# Side chains at the interface of a minibinder and a universal stress protein

Our target was a nucleotide-binding universal stress protein of the UspA family, from Paenibacillus.

Here is its sequence: MLYGNILVAYDGSDISERALDTGARLAALSPEAKLKVIHVFYWPSLVIGDAFVAAPPAMAKEEYEYTQALEQKAQARALELGVEQVEVTTLQGSPAKAILNFAEESAADVIVIGSRGLSGIGELVLGSVSHNVVQHARIPVLVVK

We began with this 94-residue minibinder: QTFLELADEFDELLDKYDLYLFAVDQGVDEDELEEMLDETIREFVATRKAILTALGFGEDSLVYLAYSGEVTKENIDDQIESFLNMVRMRRHHQ

Folding the sequences together gives this model.
């Protein structure tokens, strides 16, 4: 089994859908492989008086509905591709840091992440998150175009 | 301009920021890098304000205030990523 513990970074963009497909197909090659999908929702912090607010109340329900929709979509796609046991998790925080920390905590042996490459110039250009993950990960990173 | 048109402009701005990151990796002259970043910051701040306005958030609202932080070389990654989450969430609800 080449990769037994596969982590996919997912945000619902077209490129992250391709990363999910790649990660799920890798996991489906072995019934013992585990697929974890992480979505990071980065909500700016706001202090009101002496209270710390992680998310403005006016958008808390909307955020929950959006993240639930993304999690359900990712889970359904992984199941469609033959992965029966997929775990989908949404975390709050800086995306690259959250991805790297979760990879360590879950003992991932590969990170699958999309790029935002500028295909029109013929060169691979990583977005901020994928650039940071590639630079700091201590396990293989599979960058999907 | 509608929210969806402004969200498309924000996507193009992301391409500009990605080009800046690429230029840093290629060892482009520091003065040129600074100009690229300054332009990107100015466009991001302007586009962010336009999007918040198009979504109907007043300048005194909690949402507007949460997304009105100063943008610097040190925090631009965090500022862009948090705002991108909000834009994607609002696209989903369109």
């Amino acid at each position: 089994m080449l990769y037994g513990n596969i982590l996919v970074a997912y945000d619902g963009s077209d490129i992250s859908e391709r990363a999910l497909d790649t990660g799920a197909r890798l996991a489906a090659l072995s019934p013992e492989a585990k697929l974890k999908v992480i979505h990071v929702f980065y909500w700016p912090s706001l202090v009101i008086g002496d209270a710390f607010v992680a998310a403005p109340p006016a958008m808390a329900k909307e955020e929950y509905e959006y993240t639930q929709a993304l999690e359900q979509k990712a889970q359904a796609r992984a199941l469609e591709l033959g992965v029966e046991q997929v775990e989908v998790t949404t975390l709050q925080g800086s995306p690259a840091k959250a991805i790297l920390n979760f990879a360590e905590e879950s003992a991932a042996d590969v990170i699958v992440i999309g790029s935002r490459g500028l295909s029109g110039i013929g060169e691979l250009v990583l977005g901020s998150v994928s650039h940071n993950v590639v630079q700091h990960a201590r396990i293989p990173v599979l960058v999907v175009k | 301009q509608t929210f969806l048109e402004l969200a498309d402009e924000f996507d193009e701005l992301l391409d500009k920021y990605d080009l800046y990151l690429f230029a840093v990796d290629q060892g482009v002259d520091e003065d040129e890098l600074e100009e690229m970043l300054d332009e990107t910051i100015r466009e991001f701040v302007a586009t962010r304000k336009a999007i918040l306005t198009a979504l109907g958030f007043g300048e005194d609202s909690l949402v507007y205030l949460a997304y009105s932080g100063e943008v610097t070389k040190e925090n631009i990654d965090d500022q862009i990523e948090s705002f991108l989450n909000m834009v994607r969430m609002r696209r989903h609800h369109q």

The site had two neighboring regions. One, around the target's Phe41, Tyr42, Trp43, Pro44, Met59, Glu62 and Tyr66, faced binder helices 3 and 4. The other, running from the target's Arg116 to His131, mainly faced helix 1.

Nothing here was measured; every structure and outcome was computed. Each design was made from, and compared with, the best one so far, which I'll call the template. All substitutions were in the binder.

## 1. Tyrosine 67 to isoleucine

Changing tyrosine 67 to isoleucine was predicted to impair binding. From helix 3, the tyrosine lay against the target's Trp43 and Pro44, whereas isoleucine reached only Trp43. Tyrosine's shape may have fitted this loop better, and the template kept it.

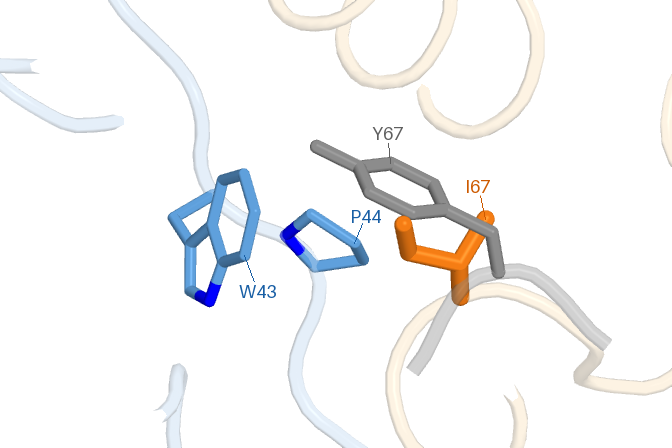
Tyrosine 67 (old side chain, gray) to isoleucine (new, orange), with the target's Trp43 and Pro44 (blue). Here and below, any dashes link polar atoms that lie close in one sampled model; the text goes by what most predictions agree on, which may be fewer bonds.

## 2. Aspartate 18 to tyrosine

With aspartate 18 changed to tyrosine, the design was expected to bind more weakly than the template. This helix 1 aspartate formed a salt bridge with the target's Arg116, which a neutral ring cannot do. That explanation remained tentative, because the variant could not be placed reliably.

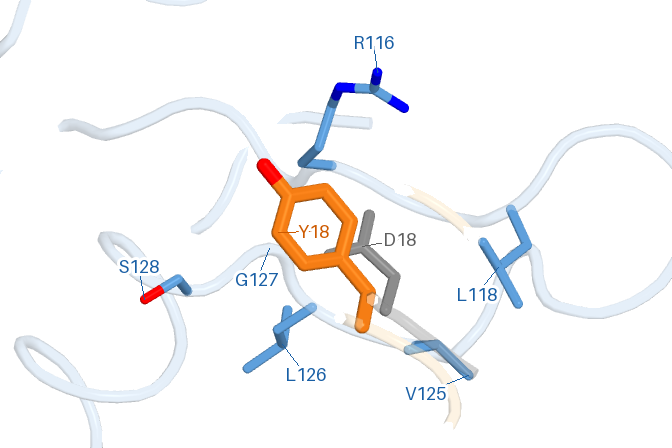
Aspartate 18 to tyrosine, near the target's Arg116, Gly127 and Ser128.

## 3. Serine 82 to leucine

For serine 82 to leucine, the computed verdict on binding was unfavorable. On helix 4, serine touched the target's Tyr42, and leucine extended to Trp43 and Pro44 as well. Notice that added contact did not mean a better design; the contacts left this loss unexplained.

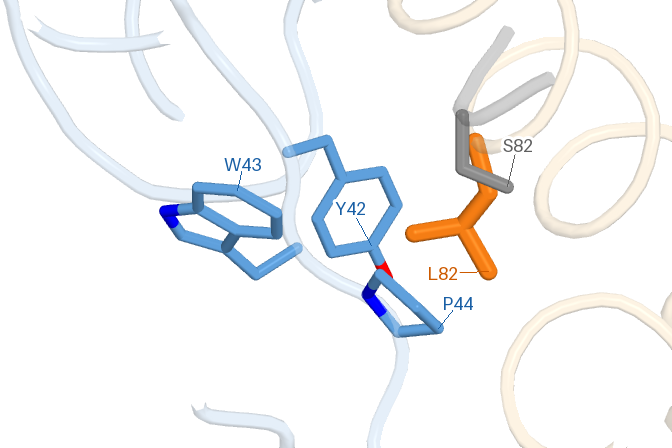
Serine 82 to leucine, beside the target's Tyr42, Trp43 and Pro44.

## 4. Asparagine 85 to serine

Changing asparagine 85 to serine improved predicted binding. Both helix 4 residues met the target's Phe41 and hydrogen-bonded to the backbone of Tyr42, but serine also nestled against Tyr42. The binder's Glu81 gained target Tyr42 and its Ser82 gained target Pro44, although its Tyr67 lost target Trp43. Perhaps the shorter side chain let the helix settle closer. This design became the template.

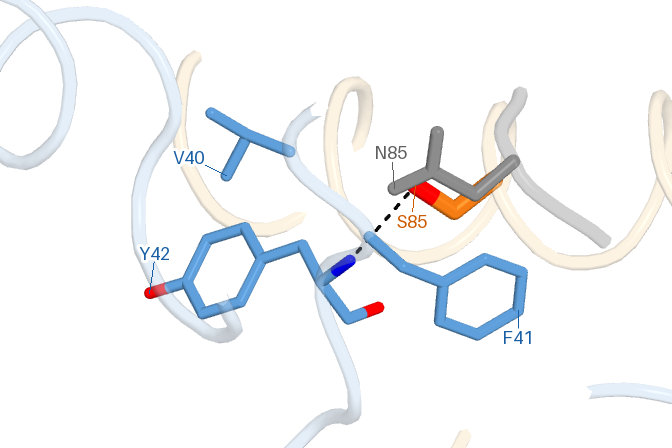
Asparagine 85 to serine, with the target's Val40, Phe41 and Tyr42.

## 5. Leucine 14 to methionine

Carrying leucine 14 to methionine, the design was predicted to bind much like the template. Either side chain only grazed the target's Arg116 from helix 1, so trading one hydrophobic group for another presumably mattered little. Leucine stayed.

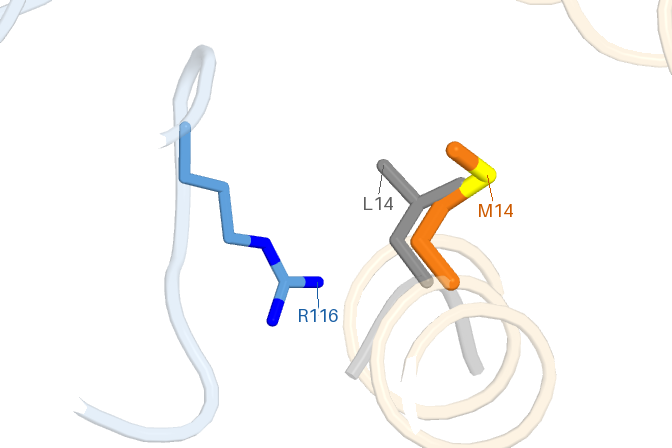
Leucine 14 to methionine, near the target's Arg116.

## 6. Methionine 89 to valine

For methionine 89 to valine, the predicted effect on binding was strongly unfavorable. Methionine reached from helix 4 in among the target's Phe41, Met59, Glu62, Glu63 and Tyr66. The variant had no dependable bound structure, but a short, branched side chain plausibly could not fill that space as a long, flexible one did.

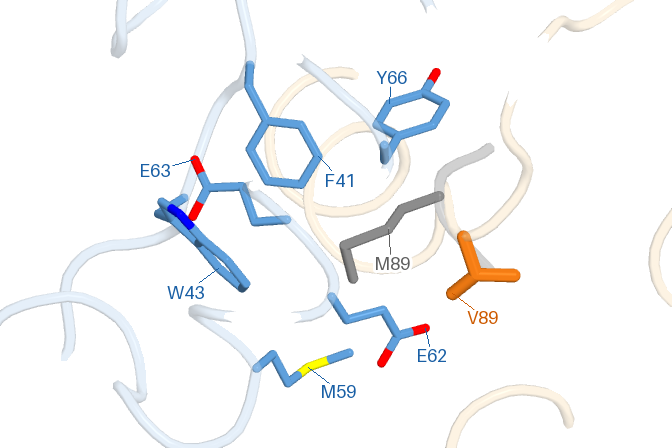
Methionine 89 to valine, overlaid on the template's pose, with the target's Phe41, Met59, Glu62 and Tyr66.

## 7. Serine 85 to valine and methionine 89 to histidine

Together, serine 85 to valine and methionine 89 to histidine were predicted to impair binding severely. Valine removed a hydroxyl beside the target's Tyr42 backbone, and histidine put a polar ring where methionine had met the target's Phe41 and Met59. Either could have hurt, and the binder's placement was too uncertain to say more.

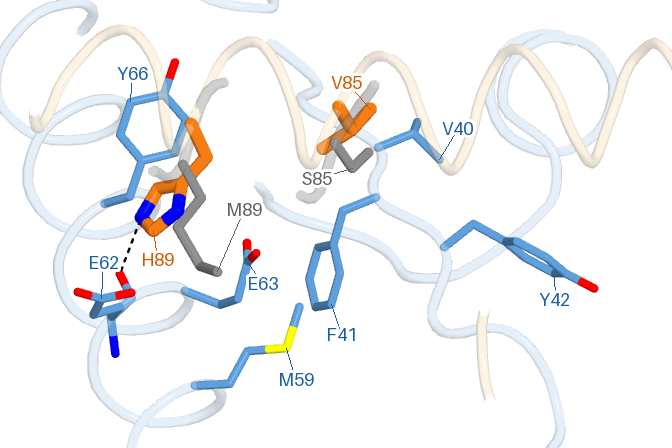
Serine 85 to valine and methionine 89 to histidine, with the target's Phe41, Tyr42, Met59 and Tyr66.

## 8. Glutamate 81 to tryptophan and methionine 89 to valine

Carrying glutamate 81 to tryptophan and methionine 89 to valine, the design was modelled as a far weaker binder than the template. On helix 4, tryptophan kept the target's Pro95 and Val129 but lost Tyr42 and a hydrogen bond to Ser128. Valine fell short of the target's Met59. Since that valine had been very costly alone, tryptophan's own effect was unclear. Neither was kept.

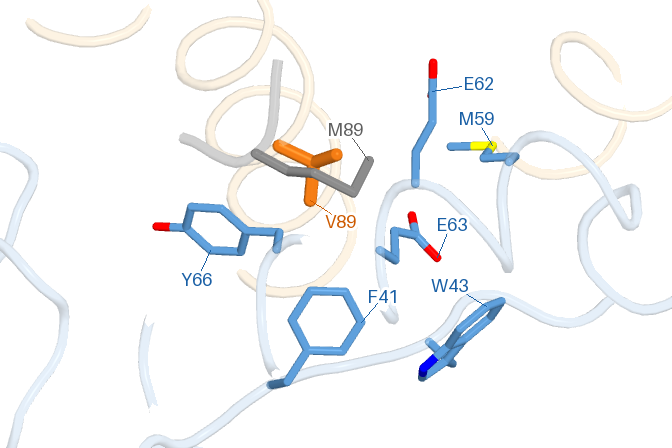
Methionine 89 to valine, among the target's Phe41, Met59, Glu62 and Tyr66.

## 9. Glutamate 81 to glutamine

For glutamate 81 to glutamine, the computed binding verdict was favorable. Glutamine stayed against the target's Tyr42 and Pro95 while giving up Val129 and the hydrogen bond to Ser128. Helix 1 meanwhile gained contacts with the target's Leu118, Gly127 and Ser128. A neutral amide may have been easier than a charge to bury beside those rings. This became the template, with Ser85 carried along.

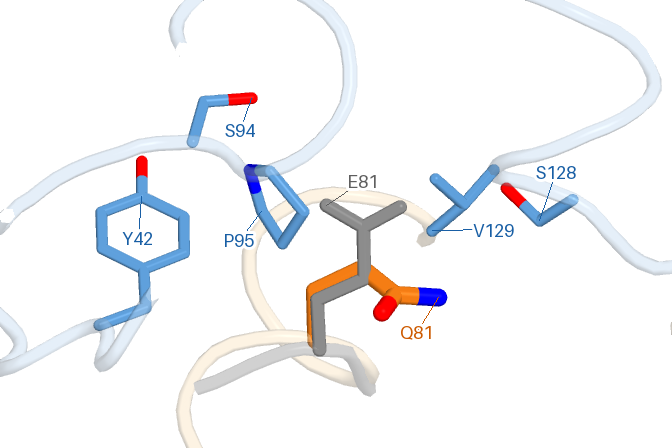
Glutamate 81 to glutamine, with the target's Tyr42, Pro95, Ser128 and Val129.

## 10. Arginine 88 to glutamine and methionine 89 to phenylalanine

Changing arginine 88 to glutamine and methionine 89 to phenylalanine sharply reduced predicted binding. On helix 4, arginine's salt bridge to the target's Asp11 gave way to a hydrogen bond. Phenylalanine retained the target's Glu62 and Tyr66 but lost Phe41, Met59 and Glu63, as though the rigid ring could not follow methionine's path. The two effects could not be separated, and the template stood.

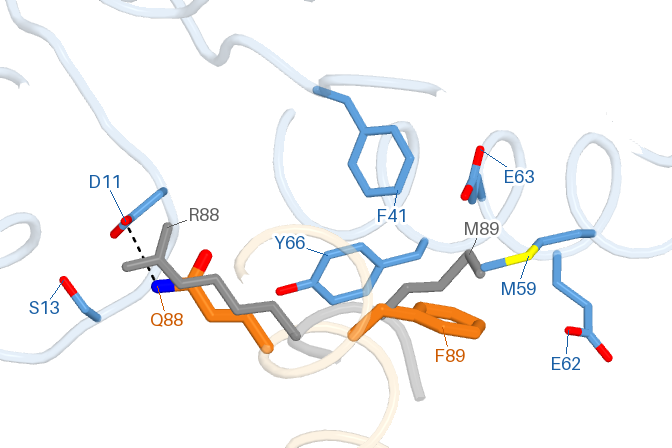
Arginine 88 to glutamine and methionine 89 to phenylalanine, with the target's Asp11, Phe41, Glu62 and Tyr66.

## 11. Leucine 65 to isoleucine

With leucine 65 changed to isoleucine, the design was expected to bind about as well as the template. Leucine, on helix 3, rested on the target's Leu46, while its isomer only brushed it. That contact apparently contributed little, and leucine remained.

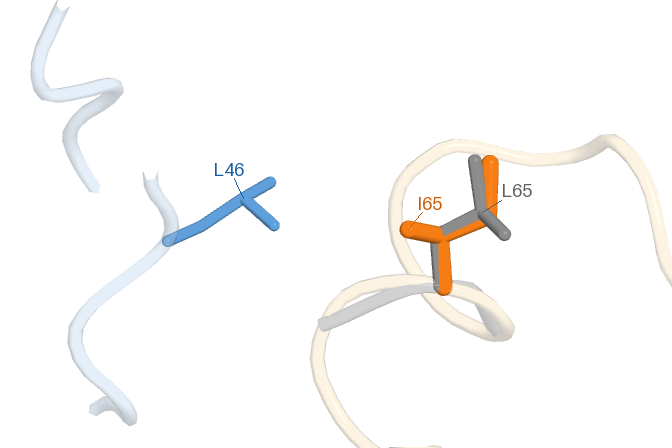
Leucine 65 to isoleucine, beside the target's Leu46.

## 12. Serine 82 to valine and arginine 90 to lysine

For serine 82 to valine with arginine 90 to lysine, the binding prediction was favorable. Valine added the target's Trp43 to serine's contacts with Tyr42 and Pro44. Farther along helix 4, lysine preserved the salt bridge to the target's Glu62, with less packing.

Recall that leucine at 82 reached the same residues and fared worse. Compact valine may have fitted better, but the template had changed and lysine came with it, so neither substitution could take sole credit. Both entered the template.

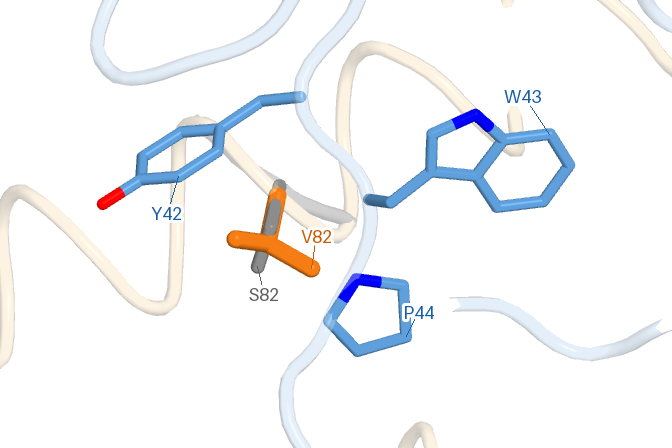
Serine 82 to valine, with the target's Tyr42, Trp43 and Pro44.

## 13. Leucine 65 to tryptophan and tyrosine 67 to tryptophan

Changing leucine 65 to tryptophan and tyrosine 67 to tryptophan was predicted to weaken binding greatly. Position 65 went from skimming the target's Leu46 to having no consistent partner. Position 67 kept the target's Pro44 and exchanged Met59 for Tyr42 and Trp43, while the binder's Asp78, Gln81 and Val82 each lost one of those two aromatics. The bulkier ring may have competed with helix 4, though neither substitution was tested alone. Both were dropped.

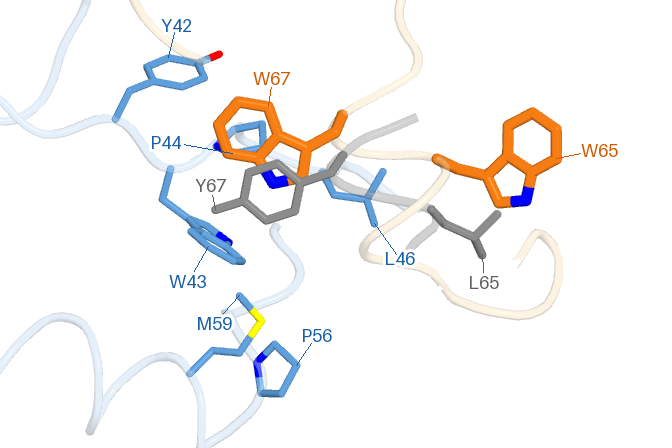
Leucine 65 and tyrosine 67 to tryptophan, with the target's Tyr42, Trp43, Pro44 and Leu46.

## 14. Valine 63 to alanine

Carrying valine 63 to alanine, the design roughly matched the template in computed binding. Trimming this helix 3 side chain loosened its contact with the target's Met59, which also lost the binder's Met86 but gained its Phe57. These shifts may have balanced out, and valine stayed.

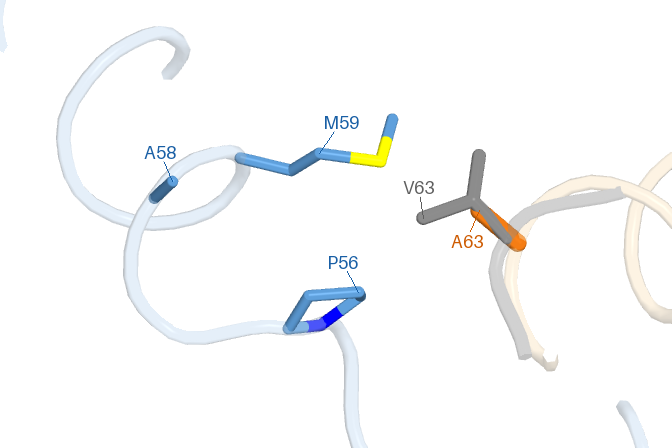
Valine 63 to alanine, near the target's Pro56, Ala58 and Met59.

## 15. Leucine 19 to valine

For leucine 19 to valine, the modelled binding verdict was neutral. This helix 1 leucine made only glancing contact with the target's Leu118, Ile121 and Val125, and valine with Val125 alone. There was seemingly little to lose, and the template was unchanged.

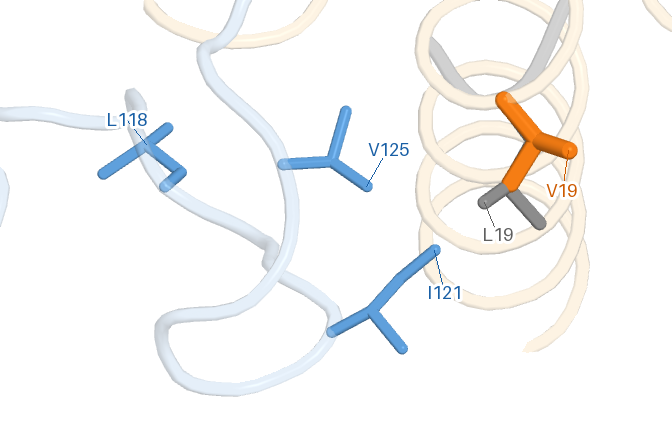
Leucine 19 to valine, near the target's Leu118, Ile121 and Val125.

## 16. Leucine 14 to glutamate

Changing leucine 14 to glutamate made no appreciable difference to predicted binding. Where leucine had hardly reached the target's Arg116, glutamate lay against it and formed a salt bridge. With the binder's Asp15 and Asp18 already paired to that arginine, another acid may have been redundant. It was not adopted.

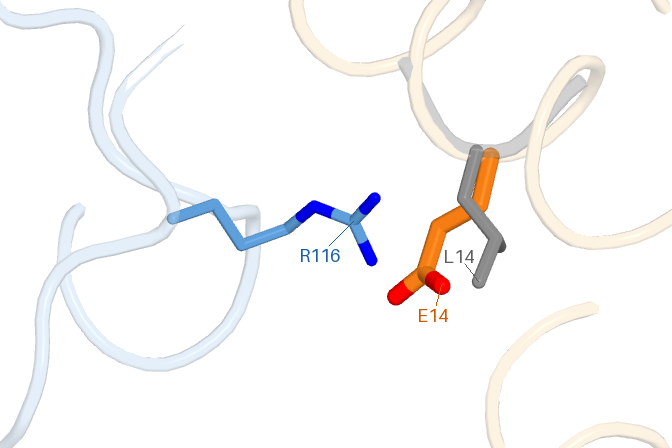
Leucine 14 to glutamate, beside the target's Arg116.

## 17. Phenylalanine 22 to aspartate

With phenylalanine 22 changed to aspartate, the design was predicted to be about as good a binder as the template. The helix 1 ring leaned on the target's Val125, which aspartate scarcely reached. Tolerance of so drastic a change suggested a peripheral contact. Phenylalanine stayed.

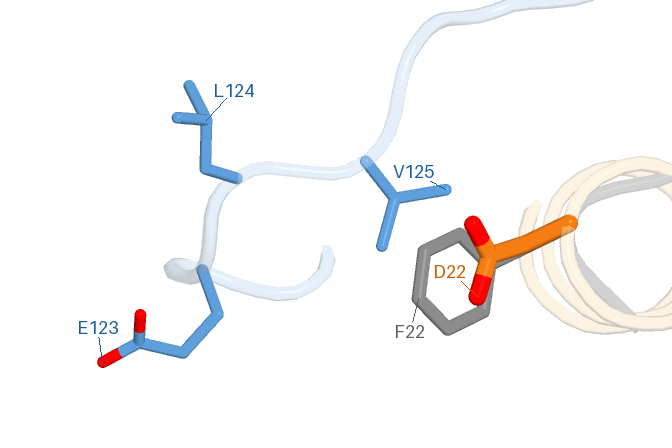
Phenylalanine 22 to aspartate, with the target's Glu123, Leu124 and Val125.

## What this target wanted

The best overall was design 12, combining glutamate 81 to glutamine, serine 82 to valine, asparagine 85 to serine and arginine 90 to lysine. It was predicted to bind far better than the start, and its interface was modelled with confidence.

Here is its sequence: QTFLELADEFDELLDKYDLYLFAVDQGVDEDELEEMLDETIREFVATRKAILTALGFGEDSLVYLAYSGEVTKENIDDQIQVFLSMVRMKRHHQ

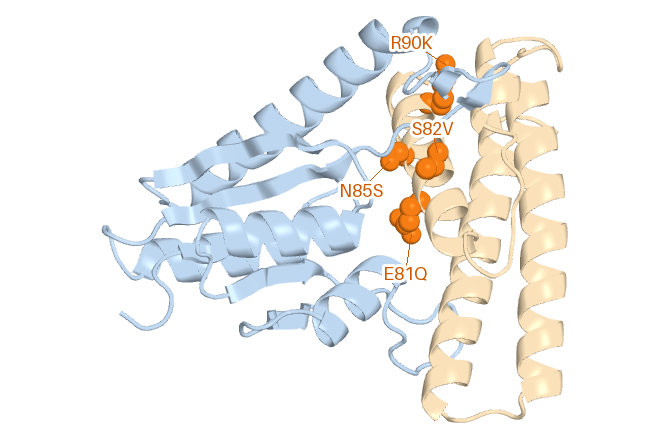
The final complex, with the target pale blue, the binder pale orange and the substituted side chains as orange spheres.

So what should you take away? The predictions favored an interface carried by binder helix 4, with a long, flexible methionine at 89 among the target's Phe41, Met59 and Tyr66. Around the target's Tyr42, they preferred a small hydrogen-bonding residue at 85 and a neutral amide at 81. They also favored valine at 82 and lysine at 90, tested only as a pair.

The favored design matched charges too, setting the binder's Asp18, Arg88 and Lys90 against the target's Arg116, Asp11 and Glu62, respectively. On helix 3, tyrosine remained the preferred residue at 67, while binder positions 14, 19, 22 and 63 tolerated the substitutions tried.

The predictions argued against tyrosine at 18, isoleucine at 67, leucine at 82 and paired tryptophans at 65 and 67. Above all, they favored leaving the binder's Met89 alone, since every design that replaced it was predicted to bind far more weakly.